Student: The target is a putative cyanobacterial protein of the TIGR03792 family, from Xenococcus sp. PCC 7305.

Target sequence: MGENKLKVLQTFLMIIEWLGFLVKPQLREKFLAEDQKIWTPILAESAGFLGKEIWLDPARDDRVFIIVRWRSREQWKAISPELLAEIDQKFALAMGTDNYQMLESTEYQSSKSIISS

Starting nanobody: EVQLVESGGGLVQTGDSLRLSCAASGSILSTSTMAWFRQAPGKQRELVARVNSQGITTYADFAKVRFTISRDTAKQTVYLQMSSLRPEDTAVYYCAVVLFHSGYWGQGTQVTVSS

Co-folded model of the target and the binder:
């Protein structure tokens, strides 16, 4: 008989990067597409990259949140600022700088994950 | 690691002026957009002002008359000049590099405006 238990994923203290954005509502779908095309591949090349989620607020159609899980702060910060600036400029050209704004950049530590098996 | 250190906060009275400073290690300011954010107790953090590497500035509506952001690239310093301060400007003010995924964020400086 199989059992239905919650599992605690035993993880090292991971770093959660939480970015919040204001985006013109009519361009939110484009923002997501350009983010996936331009930013995600660069982040995924880092050995510290564990995953990325996009959160949308069902009550506010001008909000996007990007959540990145990093193995360690050291590996996250090993991505050179020069590379980040280059990719940021490509993204800004694709989107137009007047069409979005980063409002939040917050760091958290994740200690446990509990999932349904 | 790049460090951002804010200073210049304090307790002031309604109507006073205050100048915040953000010192950055290295040459990050010459190539990056810098910003001031603020967070009052129980509220979400919000943009106050930003200045890009070319000197172009953007302000939140509440700030565009009373606050001025500037940068001194030679000193690797970004400033926020605040005038006509009001109690609702009471918050922790943060300096940040506005560069996705950089995570360069200061520890904040408290500004308290008494009536």
């Amino acid at each position: 008989m199989g059992e239905n238990k919650l599992k605690v994923l035993q993880t090292f203290l991971m770093i959660i990067e939480w970015l919040g954005f204001l985006v013109k509502p009519q361009l939110r779908e484009k923002f997501l597409a350009e983010d996936q095309k331009i930013w995600t591949p660069i982040l995924a090349e880092s050995a510290g990259f564990l995953g990325k989620e996009i959160w949308l607020d069902p009550a506010r159609d001008d909000r996007v949140f990007i959540i990145v899980r990093w193995r360690s702060r050291e590996q996250w910060k090993a991505i050179s600022p020069e590379l980040l600036a280059e990719i940021d400029q490509k993204f800004a050209l694709a989107m137009g700088t007047d069409n979005y704004q980063m409002l939040e950049s917050t760091e958290y530590q994740s200690s446990k994950s509990i999932i349904s098996s | 690691e790049v460090q951002l250190v804010e200073s210049g906060g304090g307790l002031v009275q309604t109507g006073d002026s205050l100048r915040l400073s953000c010192a950055a290690s290295g040459s990050i300011l010459s190539t990056s957009t810098m910003a001031w954010f603020r967070q009052a107790p129980g509220k979400q953090r919000e943009l106050v002002a930003r200045v890009n590497s070319q000197g172009i500035t953007t302000y939140a509506d509440f700030a565009k008359v009373r606050f001025t952001i500037s940068r001194d690239t030679a000193k690797q310093t970004v400033y926020l000049q605040m005038s006509s301060l009001r109690p609702e400007d009471t918050a922790v003010y943060y300096c940040a590099v506005v560069l996705f995924h950089s995570g360069y964020w200061g520890q904040g400086t408290q500004v308290t405006v008494s009536s």

Tutor: Every structure and binding effect here comes from computation, with nothing measured.

Student: Numbering each chain sequentially, the first trial puts threonine in place of the binder's Asn52, in CDR2. What happens?

Tutor: Predicted affinity is essentially unchanged. Neither side chain keeps a lasting contact with the target, so the starting design remains the reference for comparison.

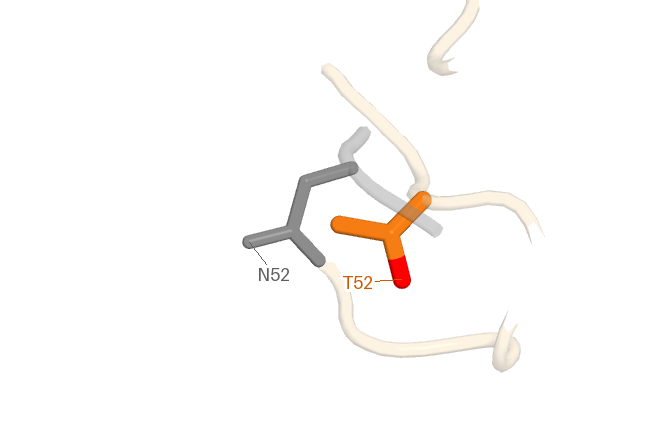
Threonine in place of Asn52, with no target residue near enough to draw; close-ups show old side chains gray, new ones orange and target residues blue. These views use one predicted model apiece and draw its polar contacts as dashes; the text follows the consensus of the predictions, so the two can differ.

Student: What about arginine in place of Thr31, threonine in place of Asn52 and proline in place of Phe100?

Tutor: The predicted effect is neutral, so the reference stays. Positions 31 and 52 don't engage the target. In CDR3, proline keeps phenylalanine's contacts with target Phe21, Trp39 and Met102, while trading target Phe91 and Tyr100 for Asp88. A large aromatic ring seems dispensable here.

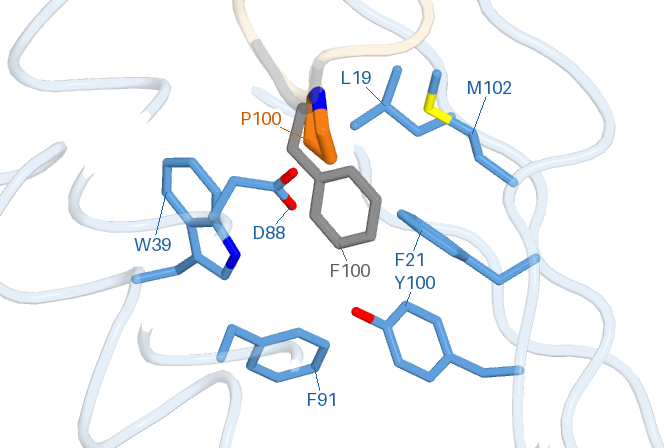
Proline in place of Phe100, with target Phe21, Trp39, Asp88 and Phe91.

Student: And threonine in place of Asn52, valine in place of Phe100 and tyrosine in place of His101?

Tutor: Predicted affinity increases, and all three mutations enter the reference. Histidine hydrogen-bonded to target Glu17 and Trp76. Tyrosine instead extends past target Trp39 and Leu43 to Leu19, Ile66 and Val68, and hydrogen-bonds to Asp35 and Lys52. A ring with a hydroxyl tip plausibly suits this greasy pocket with charged partners. Val100 adds a backbone hydrogen bond to target Asp88 and Thr52 stays out of contact, but this trial can't divide the credit.

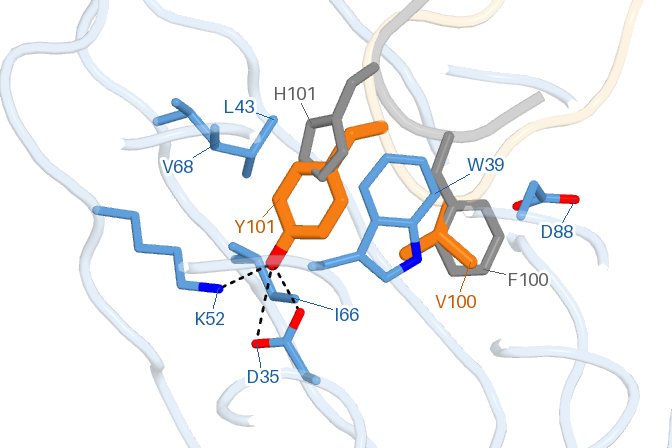
Tyrosine in place of His101 and valine in place of Phe100, with target Asp35, Trp39, Lys52 and Asp88.

Student: Next come threonine in place of Ser53, phenylalanine in place of Leu99 and histidine in place of Gly103.

Tutor: That design ranks worse and is dropped. Thr53 grazes target Gln89, Phe99 adds target Ala85 to leucine's contacts, and His103 reaches target Trp76, Lys77 and Ser105. But the binder's Ser102, Tyr104 and Trp105 lose contacts, so the added bulk may displace its neighbors.

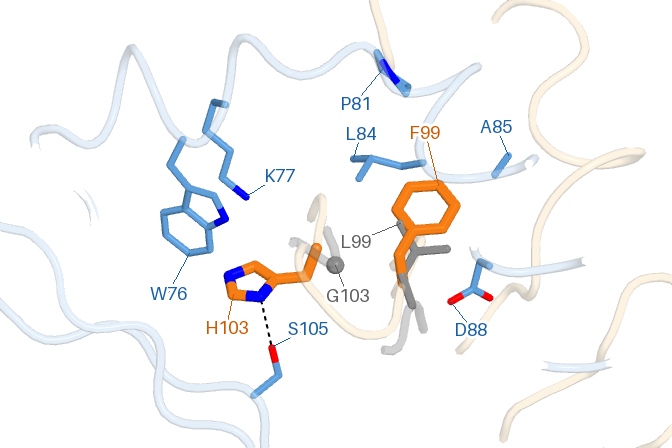
Phenylalanine in place of Leu99 and histidine in place of Gly103, with target Trp76, Lys77, Leu84 and Ala85.

Student: How about tyrosine in place of Ser32, glutamine in place of Tyr101 and proline in place of Ser102?

Tutor: There is a large predicted loss, and the binder can't be placed reliably. Glutamine lacks the pocket-filling ring, and proline lacks the groups with which serine could donate hydrogen bonds to target Glu17 and Trp76. Either could matter, as could enlarging Ser32 beside target Ala85.

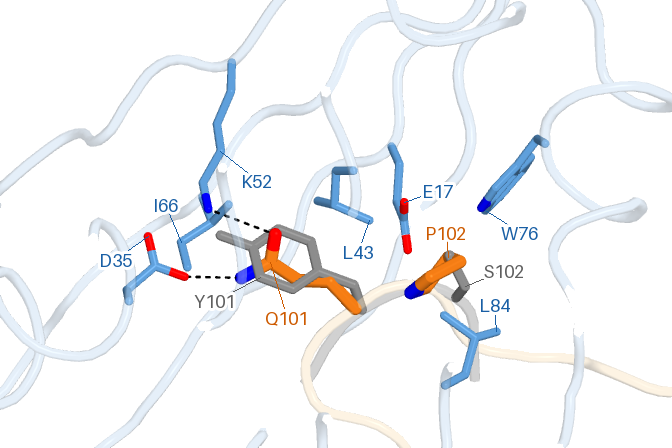
Glutamine in place of Tyr101 and proline in place of Ser102, with target Glu17, Asp35, Lys52 and Trp76.

Student: What does leucine in place of Thr31 do on its own?

Tutor: It is expected to help, and joins the reference. This CDR1 position keeps its backbone hydrogen bond to target Gln89, while the longer side chain now rests against target Glu82. Covering more of that helix is a likely explanation.

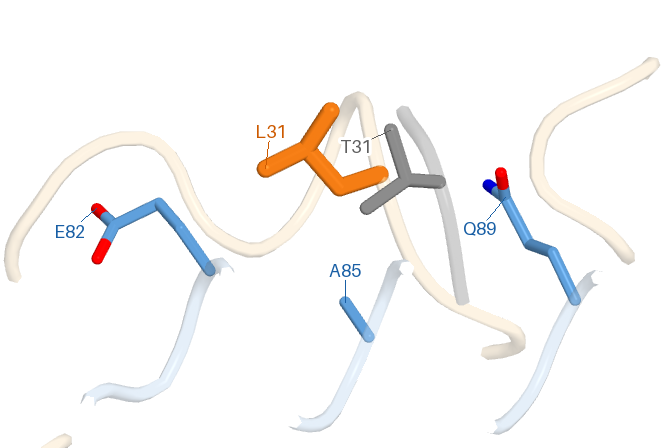
Leucine in place of Thr31, with target Glu82, Ala85 and Gln89.

Student: Then asparagine in place of Thr58, threonine in place of Val98 and glycine in place of Ser102?

Tutor: Predicted affinity decreases, so these are left behind. Position 58 stays clear of the target, and 98 only brushes target Asp88 either way. Glycine keeps the backbone bond to target Glu17 but gives up serine's contacts with Trp76 and Leu84, making it the likeliest cause.

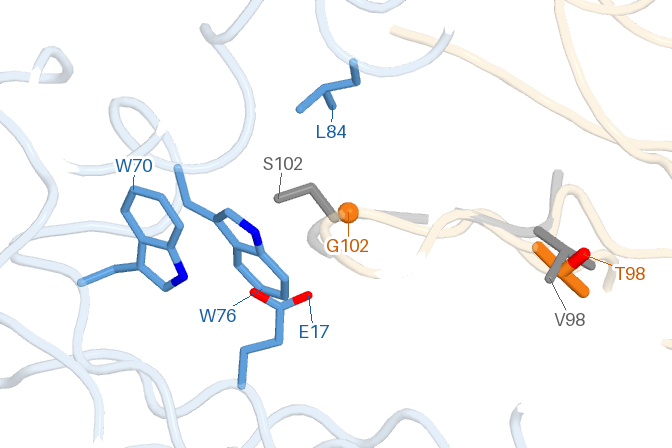
Glycine in place of Ser102 and threonine in place of Val98, with target Glu17, Trp76 and Leu84.

Student: Suppose we take tryptophan in place of Ile28, histidine in place of Val98 and alanine in place of Tyr101.

Tutor: The predicted effect is strongly negative, with no trustworthy binding arrangement. Alanine could neither fill tyrosine's pocket nor reach its polar partners. The other mutations may contribute, including the bulkier residue where Ile28 met target Pro81.

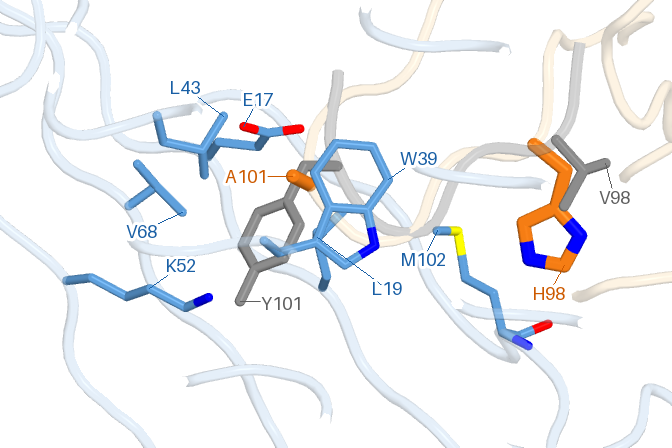
Alanine in place of Tyr101 and histidine in place of Val98, with target Leu19, Trp39, Lys52 and Met102.

Student: And just aspartate in place of Gly103?

Tutor: It is expected to hurt, and isn't kept. Aspartate retains the backbone bond to target Lys77 and adds a salt bridge to it. However, the binder's Val100 loses target Phe91, Tyr101 its packing against target Asp35, and Ser102 its bond to target Glu17. The loop apparently shifts, at a cost its new contacts don't repay.

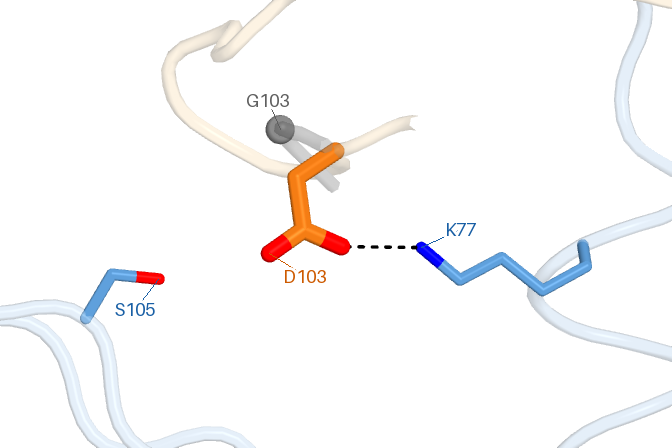
Aspartate in place of Gly103, with target Lys77 and Ser105.

Student: What follows from arginine in place of Ser53, aspartate in place of Tyr101 and asparagine in place of Gly103?

Tutor: The design ranks far worse. Asp101 forms a salt bridge with target Lys52, but sits near the similarly charged Asp35 and loses Leu19 and Val68. Repulsion and a poorly filled pocket are plausible causes. Arg53 finds no stable partner, while Asn103 adds contact with target Met102.

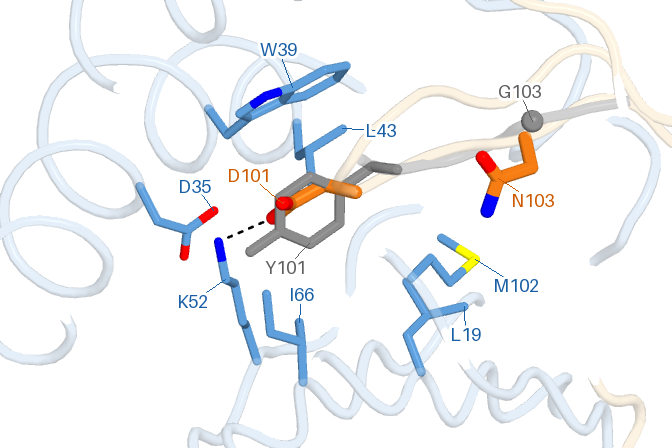
Aspartate in place of Tyr101 and asparagine in place of Gly103, with target Leu19, Asp35, Lys52 and Met102.

Student: What of tyrosine in place of Arg50, in CDR2?

Tutor: That gives a predicted loss, so arginine stays. It hydrogen-bonds to the backbone of target Thr97, whereas tyrosine only skims Thr97 and Asp98. A long, flexible donor probably reaches this loop more easily than a rigid ring.

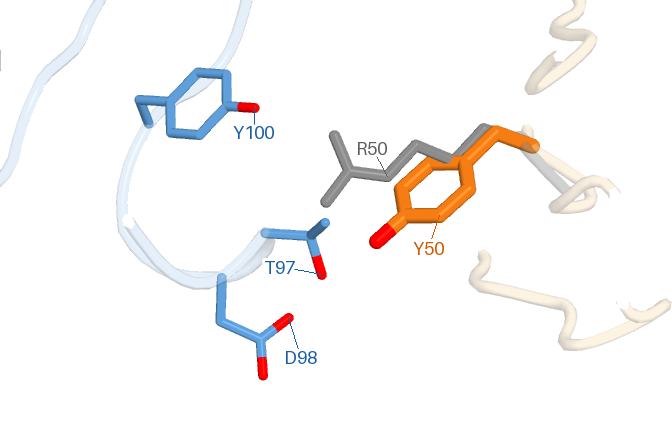
Tyrosine in place of Arg50, with target Thr97, Asp98 and Tyr100.

Student: Now leucine in place of Val100, tyrosine in place of Ser102 and lysine in place of Gly103?

Tutor: Together they bring a predicted gain and form the new reference. Leucine keeps valine's contacts and also reaches the target's Tyr100. The binder's Tyr102 gives up serine's bond to target Glu17, but lies against Trp39, Leu43, Trp76, Lys77 and Leu84 and hydrogen-bonds to the Trp76 backbone. Lys103 makes only glancing contact. Fuller coverage of hydrophobic surface may explain the result, though no mutation is isolated.

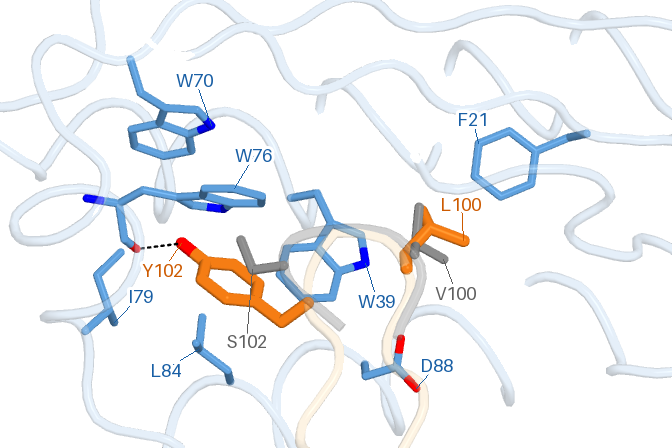
Leucine in place of Val100 and tyrosine in place of Ser102, with target Phe21, Trp39, Trp76 and Leu84.

Student: How do leucine in place of Ile56, valine in place of Tyr101 and asparagine in place of Tyr102 fare?

Tutor: Predicted affinity decreases sharply, and the modelled complex is too uncertain to read. Removing both rings presumably leaves target Trp39 and Leu43 poorly covered. The effect at position 56, which lay against target Asp98, can't be separated out.

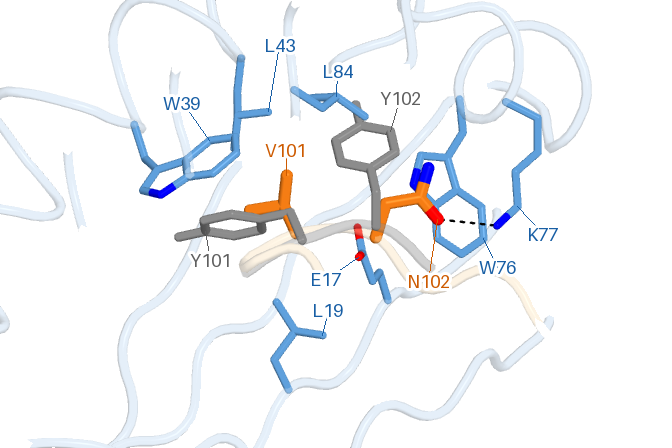
Valine in place of Tyr101 and asparagine in place of Tyr102, with target Trp39, Leu43 and Trp76.

Student: And lysine in place of Leu100, histidine in place of Tyr101 and serine in place of Tyr102?

Tutor: These are expected to hurt badly. Lysine gains a salt bridge to target Asp35 but loses target Phe91 and Tyr100. Histidine bonds to target Glu17 and Trp76 instead of Asp35 and Lys52, and serine scarcely reaches target Lys77 and Leu84. The new polar contacts seem a poor exchange for the lost packing.

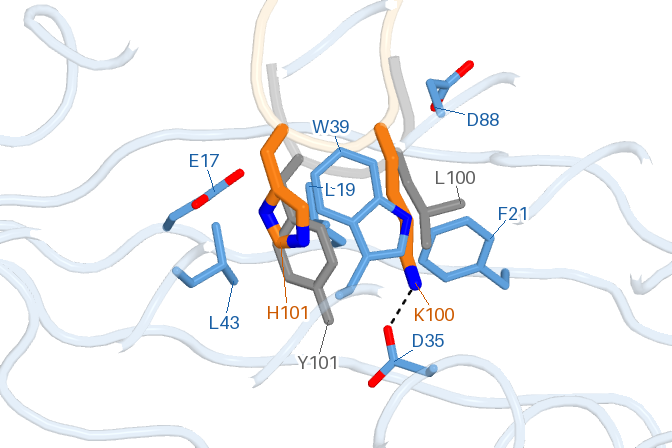
Histidine in place of Tyr101 and lysine in place of Leu100, with target Glu17, Phe21, Asp35 and Trp39.

Student: What about histidine in place of Tyr101 alone?

Tutor: The predicted loss is large, which shows how much this reference depends on that tyrosine. Histidine still contacts target Leu19, Trp39 and Leu43, but loses Ile66, Val68 and the hydrogen bonds to Asp35 and Lys52. It appears too short for the pocket. CDR2 also loses bonds to target Thr97 and Gln89.

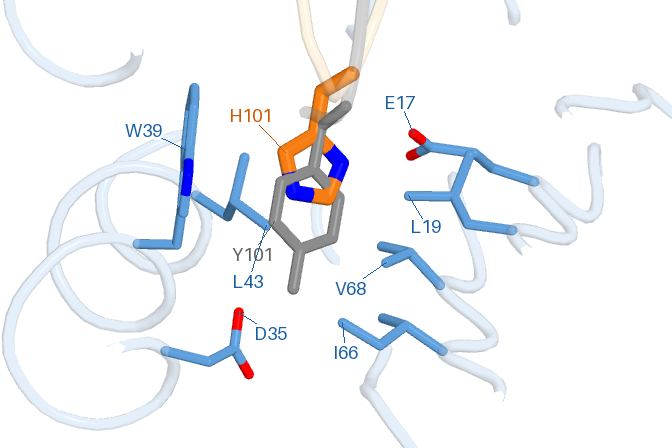
Histidine in place of Tyr101, with target Asp35, Trp39, Ile66 and Val68.

Student: Then glycine in place of Gln54, isoleucine in place of Val98 and histidine in place of Tyr101?

Tutor: This ranks far worse too. Histidine again misses tyrosine's deeper contacts, glycine forfeits glutamine's hydrogen bonds to target Thr97, and isoleucine meets target Met102 more lightly than valine. Since histidine alone does so poorly, the cost of the others is unclear.

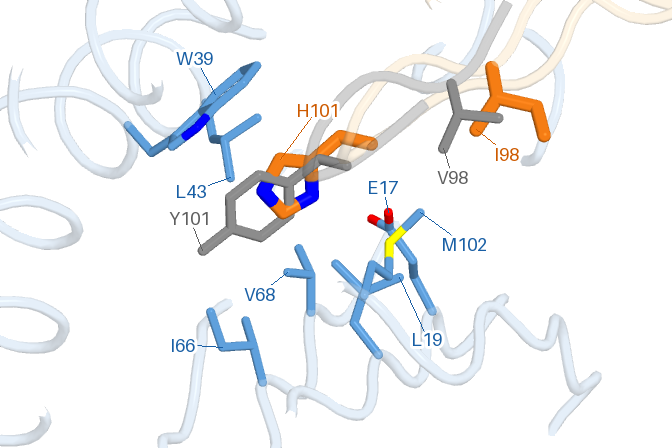
Histidine in place of Tyr101 and isoleucine in place of Val98, with target Ile66, Val68 and Met102.

Student: What happens with valine in place of Ser32?

Tutor: Predicted affinity holds about level, and serine stays. Valine sits more firmly against target Ala85, while the binder's Ser53 loses its hydrogen bond to target Gln89. The two may offset each other.

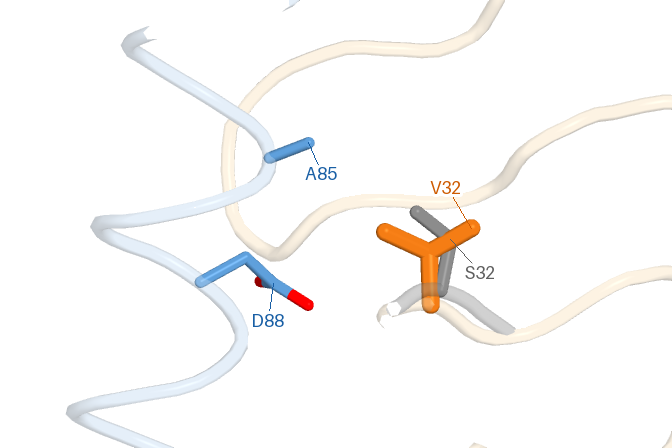
Valine in place of Ser32, with target Ala85 and Asp88.

Student: And valine in place of Leu100, histidine in place of Tyr101 and serine in place of Tyr102?

Tutor: The predicted effect is heavily negative. Valine keeps target Trp39 and the backbone bond to Asp88, but loses target Phe21, Phe91 and Tyr100. Histidine again falls short, and serine replaces the ring's broad contact with a hydrogen bond to target Lys77. The shrunken loop likely leaves the site underfilled.

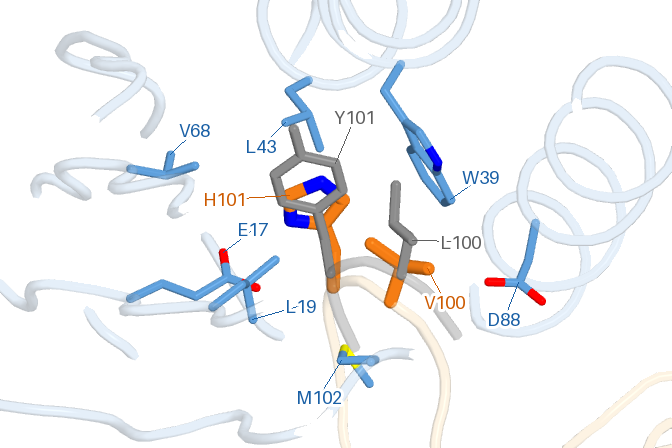
Histidine in place of Tyr101 and valine in place of Leu100, with target Leu19, Trp39, Val68 and Asp88.

Student: Which design is best overall?

Tutor: The reference carrying Leu31, Thr52, Leu100, Tyr101, Tyr102 and Lys103. It ranks far better than the start, with a confidently predicted interface.

Its sequence: EVQLVESGGGLVQTGDSLRLSCAASGSILSLSTMAWFRQAPGKQRELVARVTSQGITTYADFAKVRFTISRDTAKQTVYLQMSSLRPEDTAVYYCAVVLLYYKYWGQGTQVTVSS

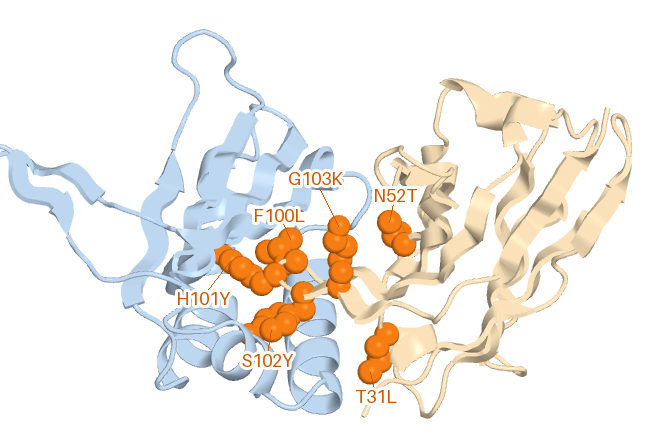
The final complex, with the target pale blue, the binder pale orange and side chains that differ from the start as orange spheres.

Student: So what does this target want from a binder?

Tutor: The predictions favor a CDR3 that fills the hydrophobic site around target Trp39. The clearest preference is tyrosine at binder position 101, reaching target Ile66 and Val68 while hydrogen-bonding to Asp35 and Lys52. Beside it, they favor a nonpolar residue such as leucine at 100, against target Phe21 and Phe91, and tyrosine at 102, against target Trp76 and Leu84, although those two arrived together. At the edges, they favor leucine at 31 along the target's helix and arginine over tyrosine at 50, with polar CDR2 residues bonding to target Thr97.

They argue against shorter or acidic side chains at 101, aspartate at 103, and salt bridges gained at the expense of the central loop's fit.